Nanobody substitutions against a hemerythrin-like protein

The target is a hemerythrin-like domain-containing protein from Enterobacteriaceae, possibly just one domain of the full protein.

Target sequence: MREYRQAKEKLDSLIFAIWLNNSLNNNVCDYSVIREEMNDIIVPYVYRKELDDVIAAVNLMISSEPTVRQEHNEILFKRLLDLYARLAGHLAVENYLLAKIY

The site is helical and spans two stretches, Lys8 to Leu24 and Phe77 to Arg86, with a mix of aromatic, aliphatic and charged side chains. The binder is a 125-residue nanobody, numbered sequentially rather than by an antibody scheme.

Starting sequence: QVQLVESGGGSVQAGGSLRLSCAASGSTSSINLMGWFRQAPGKEREGVAALNTGSGRTYYADSVKGRFTVSLDNAKNTVYLQMNSLKPEDTALYYCAALEFYRDSSGKLVQNNYWGQGTQVTVSA

Structure prediction before any mutation:
Amino acid sequence: MREYRQAKEKLDSLIFAIWLNNSLNNNVCDYSVIREEMNDIIVPYVYRKELDDVIAAVNLMISSEPTVRQEHNEILFKRLLDLYARLAGHLAVENYLLAKIY
Amino acid sequence: QVQLVESGGGSVQAGGSLRLSCAASGSTSSINLMGWFRQAPGKEREGVAALNTGSGRTYYADSVKGRFTVSLDNAKNTVYLQMNSLKPEDTALYYCAALEFYRDSSGKLVQNNYWGQGTQVTVSA
Repeated sequence: MREYRQAKEKLDSLIFAIWLNNSLNNNVCDYSVIREEMNDIIVPYVYRKELDDVIAAVNLMISSEPTVRQEHNEILFKRLLDLYARLAGHLAVENYLLAKIY
Repeated sequence: QVQLVESGGGSVQAGGSLRLSCAASGSTSSINLMGWFRQAPGKEREGVAALNTGSGRTYYADSVKGRFTVSLDNAKNTVYLQMNSLKPEDTALYYCAALEFYRDSSGKLVQNNYWGQGTQVTVSA
């Protein structure tokens, strides 16, 4: 539970940074640091594939030639949004159930 | 669908202040990020300031940090950009932008970027 909330907060920060970076034409993101942050994220087991898909997209960004960098960044952003939305929905259901018990 | 309408642009002398507004209307419940971008003639568009509508976390470009403040009025679905100590290099067309994302009833990710038409800011020496 606490680790999933921390994962959501980290994903939120990454989404924010990448959204701004995509709009600036200046690459200020360090994708090797992002990969290490992603490797520390713990998600419900049902979303493990989605986490792995984000990590794979980060690896593509690290190895990207300039000519495909924008395309790879769009893939990463879409996958990151999908994982965030799944984790946010999971936490919302847990919070509802906890409030109902107590 | 979301519509973004900017207002508050105009002409001021260097050192002056302006406040831009961006009102969001329509189906706004899934907007997660709102922000301000600008484009001067002959230059690439750049991000100025942005806000996460849930957490309240903000971002500022280095060139405006300490001079500009982004804020949100949740009751009005309106994001503001307070611009102080304006400089001629702040002259640009300022755009409001929003990112919406959510999962629909079939579980598919919906992602939409919305842009306003822009409001001109001109700062004379």

All structures and outcomes here are computed, and none has been measured. Every substitution is in the nanobody, and target residues are marked as such. Each mutant is compared with the parent sequence, meaning the best design so far.

Q: What does Leu109→Pro do in CDR3?

A: It is predicted to weaken binding. Leu109 rests against target Lys78, Leu81 and Asp82, whereas the mutant cannot be placed reliably. Proline shortens the side chain and constrains the backbone, and either could disturb this contact.

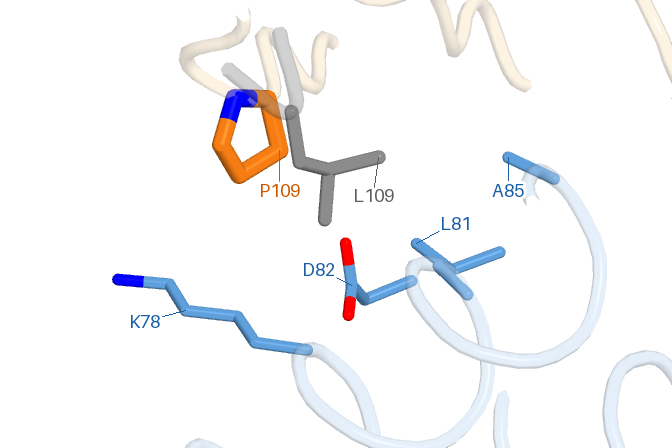
Leu109→Pro beside target Lys78, Leu81, Asp82 and Ala85, with the old side chain gray, the new one orange and target residues blue. The close-ups each come from a single predicted structure, whose polar contacts are dashed; a bond that most other predictions lack is treated as absent in the text.

Q: How does Gly35→Arg in CDR1 fare?

A: It underperforms in silico. Gly35 only grazes target Trp19, and with arginine the binding geometry is uncertain. There may be no room for a long, charged side chain beside that ring.

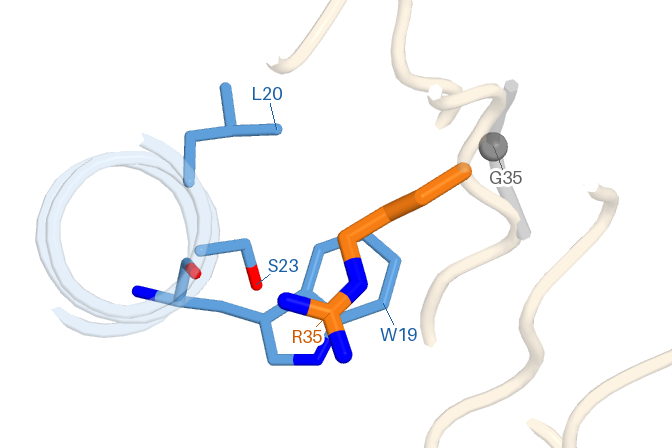
Gly35→Arg overlaid on the parent's pose, with target Trp19, Leu20 and Ser23.

Q: What comes of Arg57→Tyr in CDR2?

A: Predicted affinity is about the same. Arg57 touches and hydrogen-bonds to target Ser13, while tyrosine just brushes target Asp12, Ser13 and Phe16. That hydrogen bond appears dispensable.

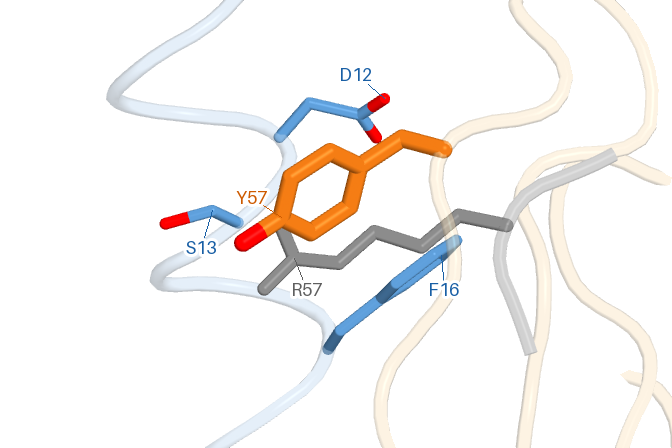
Arg57→Tyr near target Asp12, Ser13 and Phe16.

Q: And Leu99→Val in CDR3?

A: This is predicted to destabilize the complex. Leu99 contacts target Trp19 and Phe77, linking the two stretches of the site, and the mutant has no dependable pose. Valine is also hydrophobic but may be too short to reach both rings.

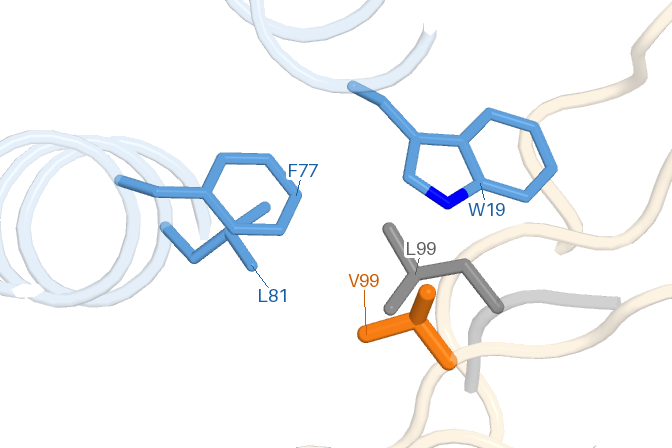
Leu99→Val with target Trp19, Phe77 and Leu81.

Q: What is the effect of Phe101→Trp in CDR3?

A: It is predicted to be harmless, with no clear gain. Both rings lie against target Leu81 and Tyr84, so the extra bulk finds no new partner. Elsewhere, nanobody Tyr59 trades target Leu20 for Ser13, and nanobody Arg103 leaves target Ala85.

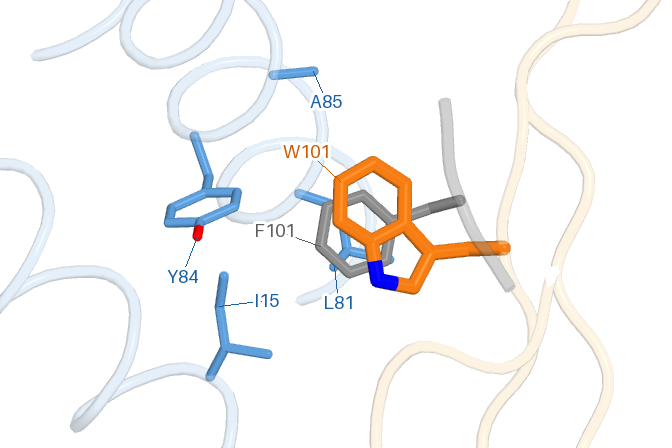
Phe101→Trp with target Ile15, Leu81, Tyr84 and Ala85.

Q: What happens with Arg103→Glu in CDR3?

A: Predicted affinity is lower. Arg103 sits against target Ala85 and Arg86, close to a like charge, so a reversal might seem attractive. Yet the mutant finds no convincing placement. Those contacts do not explain this, though repulsion from target Asp82 is a possibility.

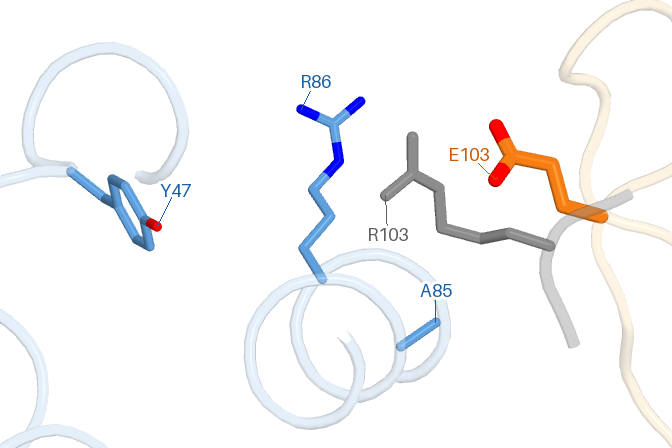
Arg103→Glu with target Tyr47, Ala85 and Arg86.

Q: How do Leu33→Pro in CDR1 and Ser55→Thr and Arg57→Ser in CDR2 fare together?

A: The trio underperforms in silico. In the parent, Leu33 covers target Phe16 and Trp19, Ser55 skims target Asp12, and Arg57 bonds to target Ser13. The mutant's position is unresolved. Proline could disrupt the packing on the two rings, but no single substitution can be blamed.

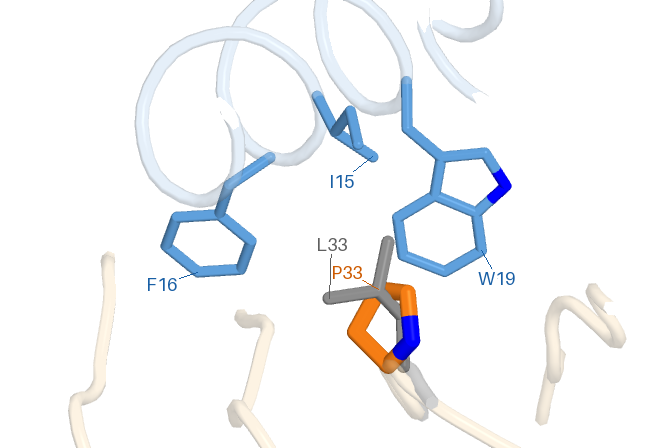
Leu33→Pro overlaid on the parent's pose, with target Ile15, Phe16 and Trp19.

Q: What does Leu109→Trp do?

A: It is predicted to be harmful. Leucine's fit against target Lys78, Leu81 and Asp82 gives way to an uncertain pose. Since proline also underperforms here, shape probably matters, and the indole ring may be too large.

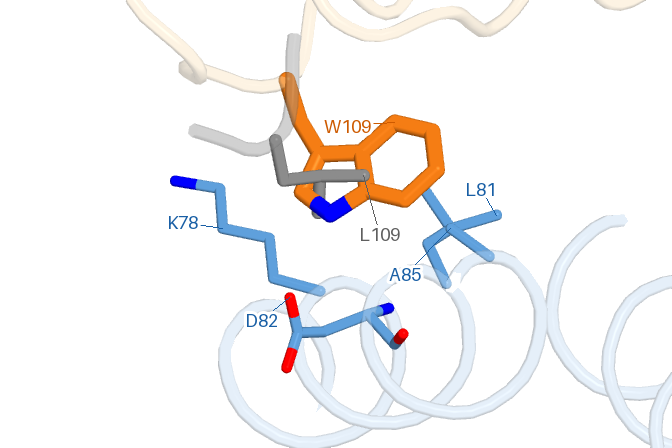
Leu109→Trp beside target Lys78, Leu81, Asp82 and Ala85.

Q: What about Tyr59→Arg in CDR2?

A: It is predicted to strengthen binding, and the mutant becomes the parent sequence. Arginine keeps tyrosine's contacts with target Phe16 and Leu20 and adds target Ala17, plausibly because its flexible carbon chain can lie along the helix. Nanobody Arg57 loses its hydrogen bond to target Ser13, which again seems expendable.

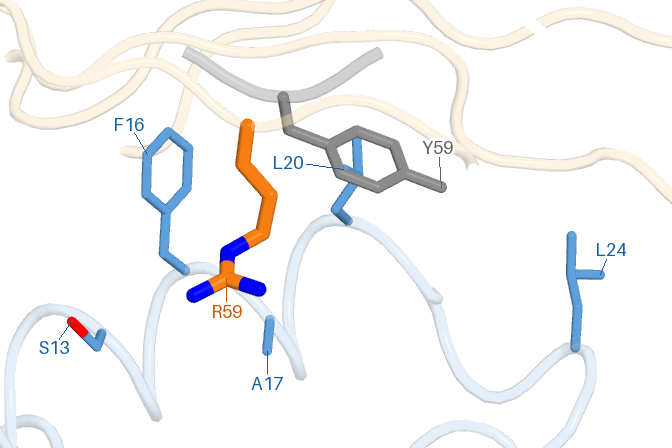
Tyr59→Arg with target Ser13, Phe16, Ala17, Leu20 and Leu24.

Q: What follows from Asn52→Leu, Arg57→Ser and Arg59→Tyr, all in CDR2?

A: This mutant outperforms in silico and takes over as parent. Asn52 hydrogen-bonds to target Asp12, whereas leucine packs against both Asp12 and target Phe16. Ser57 nestles against the same pair, which arginine only brushed, and hydrogen-bonds to Asp12, as nanobody Ser55 now does too. The restored Tyr59 keeps target Phe16 and Leu20 but gives up Ala17.

Farther off, nanobody Phe37 gains target Leu24 and nanobody Leu99 gains target Leu81, while nanobody Ala50 and Arg103 lose target Trp19 and Ala85, respectively. Hydrophobic cover for the ring and hydroxyls for the carboxylate may explain the gain, but the credit belongs to the set.

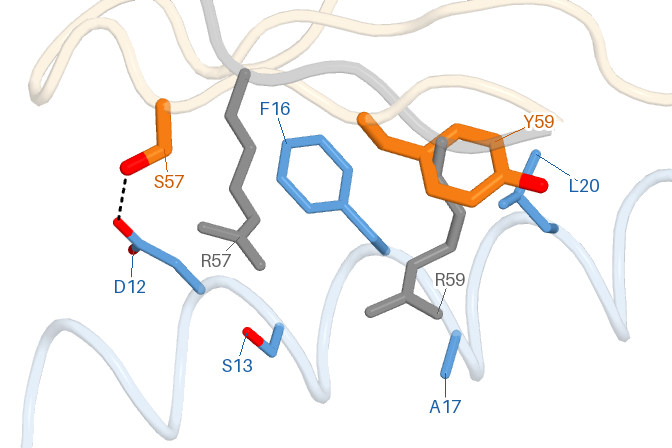
Arg59→Tyr and Arg57→Ser with target Asp12, Ser13, Phe16, Ala17 and Leu20.

Q: How does Leu109→Ile compare?

A: Predicted affinity is higher, so isoleucine is carried forward. In the parent, Leu109 touches target Lys78 and Leu81, while isoleucine touches target Leu81 and Asp82. Nanobody Gln111 picks up target Phe77, and nanobody Leu99 lets go of target Leu81. These exchanges do not clearly explain the gain, but a medium-sized branched side chain seems to fit where proline and tryptophan do not.

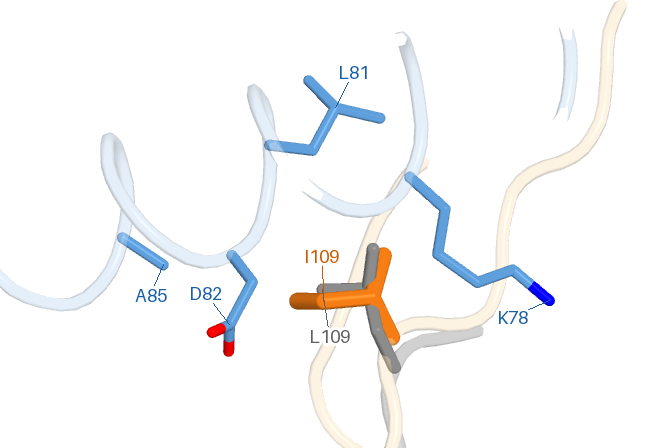
Leu109→Ile beside target Lys78, Leu81, Asp82 and Ala85.

Q: What do Leu52→Asp, Ser55→Gly and Arg103→Gln do together?

A: They are predicted to weaken binding sharply, and no reliable pose emerges. Asp52 brings a negative charge to where leucine meets target Asp12 and Phe16. Gly55 lacks the hydroxyl that bonds to target Asp12, and Gln103 cannot keep the salt bridge that Arg103 by now forms with target Asp82. Any of these could contribute.

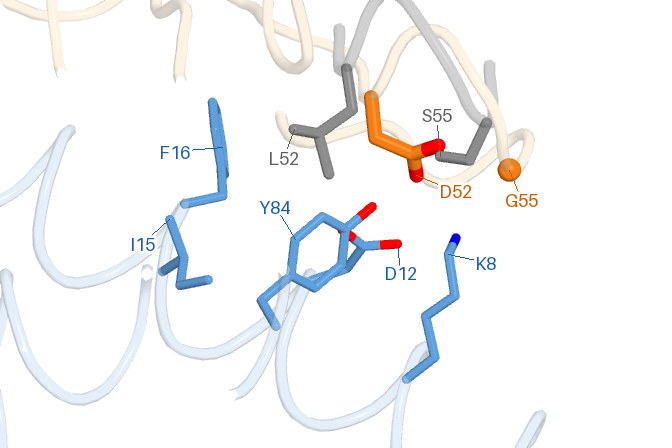
Leu52→Asp and Ser55→Gly with target Lys8, Asp12, Ile15, Phe16 and Tyr84.

Q: And Leu52→Gly and Ser57→Asn, combined with Ala98→Pro in CDR3?

A: Predicted affinity is far lower, with the placement left in doubt. Glycine removes the side chain covering target Asp12 and Phe16, and asparagine may not reproduce serine's hydrogen bond to Asp12. Ala98 scarcely reaches target Trp19, but proline could distort the base of the loop. Their effects cannot be separated.

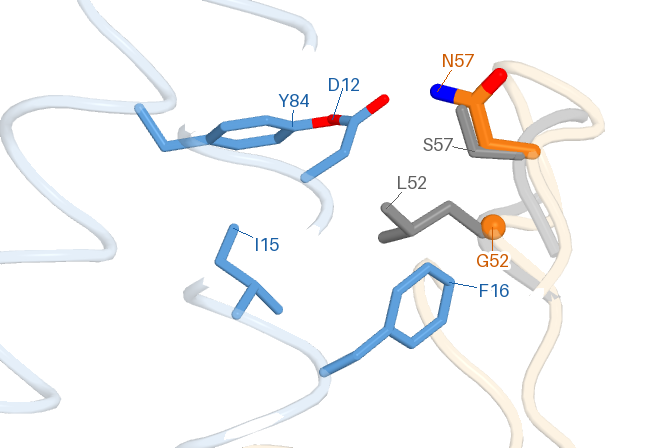
Ser57→Asn and Leu52→Gly overlaid on the parent's pose, with target Asp12, Ile15, Phe16 and Tyr84.

Q: What results from Leu33→Ile, Ser55→Thr and Phe101→Gln?

A: Predicted binding is essentially unchanged, and the parent stays. Ile33 keeps target Trp19 but loses Phe16. Thr55 leaves target Asp12 for Lys8 and Tyr84, hydrogen-bonding to the latter. Gln101 retains target Leu81, drops Tyr84 and bonds to the backbone of target Lys78.

Among the knock-on changes, nanobody Leu52 reaches target Tyr84, nanobody Ser57 bonds to target Lys8 but leaves Phe16, and nanobody Ile109 and Gln111 both lose target Leu81. New polar contacts may offset the lost packing.

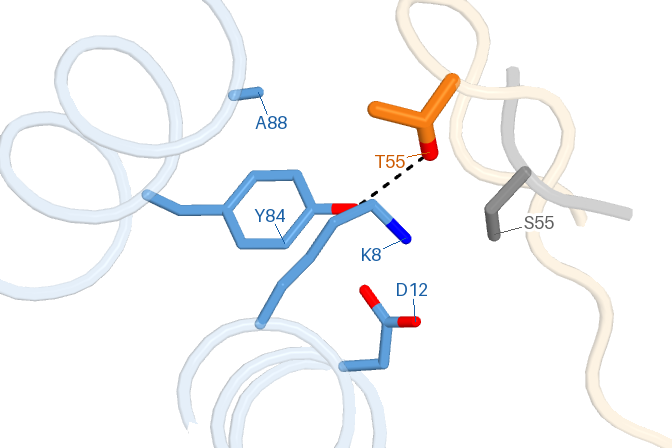
Ser55→Thr with target Lys8, Asp12, Tyr84 and Ala88.

Q: How do Leu33→Asp, Ala50→Val and Ser55→His fare?

A: They are predicted to destabilize the complex severely, leaving no trustworthy pose. Aspartate puts a charge where leucine covers target Phe16 and Trp19. Valine adds bulk where CDR2's Ala50 already meets target Phe16, and histidine replaces a small hydrogen-bond partner of target Asp12. Each is a plausible cause, though none is isolated.

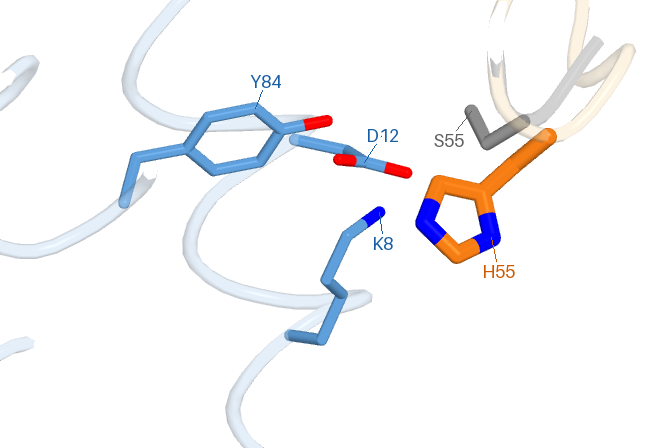
Ser55→His overlaid on the parent's pose, with target Lys8, Asp12 and Tyr84.

Q: What does Leu33→Ile do alone?

A: It underperforms in silico. Isoleucine again keeps target Trp19 and loses Phe16, and nanobody Ser57 also slips off that ring. Leucine's shape seems better suited to spanning both aromatics. This suggests that Thr55 and Gln101, singly or jointly, compensated for Ile33 earlier.

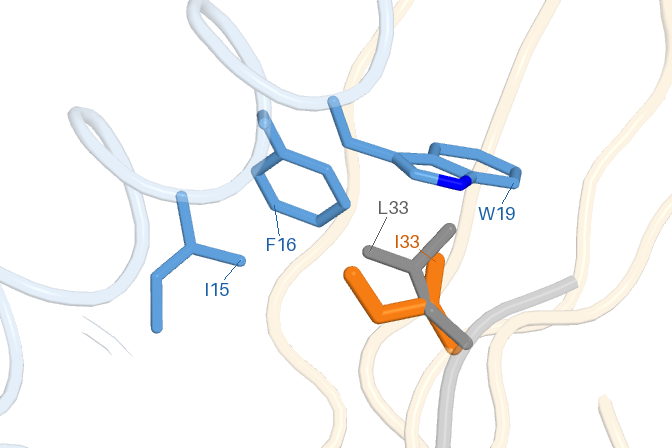
Leu33→Ile with target Ile15, Phe16 and Trp19.

The best design overall carries Asn52→Leu, Arg57→Ser and Leu109→Ile, with position 59 back at tyrosine. Its predicted binding is far stronger than that of the starting design, and the modelled interface is moderately confident.

Final sequence: QVQLVESGGGSVQAGGSLRLSCAASGSTSSINLMGWFRQAPGKEREGVAALLTGSGSTYYADSVKGRFTVSLDNAKNTVYLQMNSLKPEDTALYYCAALEFYRDSSGKIVQNNYWGQGTQVTVSA

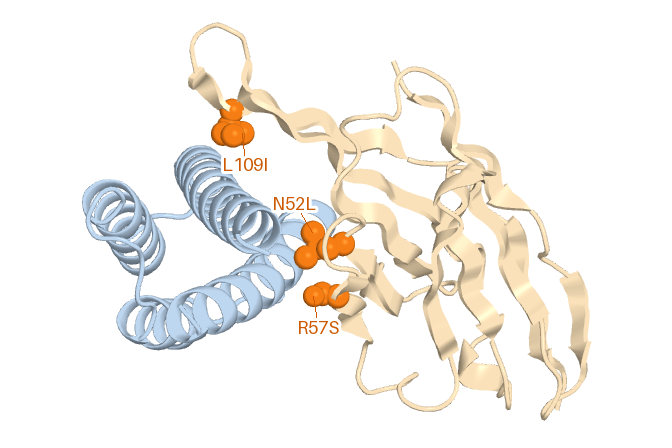
The final complex, with the target pale blue, the nanobody pale orange and side chains that differ from the start as orange spheres.

The predictions favor hydrophobic cover for target Phe16, Trp19 and Leu20, supplied by nanobody Leu33, Phe37, Ala50, Leu52, Tyr59 and Leu99, with nanobody Asn113 hydrogen-bonding to the tryptophan. Arginine also serves at position 59. At target Asp12, they favor small hydroxyl side chains at nanobody positions 55 and 57, in combination with Leu52. On the other stretch, they favor nanobody Ile109 against target Leu81, an aromatic ring at nanobody position 101 against target Leu81 and Tyr84, and nanobody Arg103 near target Asp82.

In the nanobody, they disfavor arginine at 35, valine at 99, glutamate at 103, proline or tryptophan at 109, and isoleucine alone at 33. Aspartate at 33 or 52, glycine at 52 or 55, and proline at 33 or 98 also look risky, although these appear only in combinations.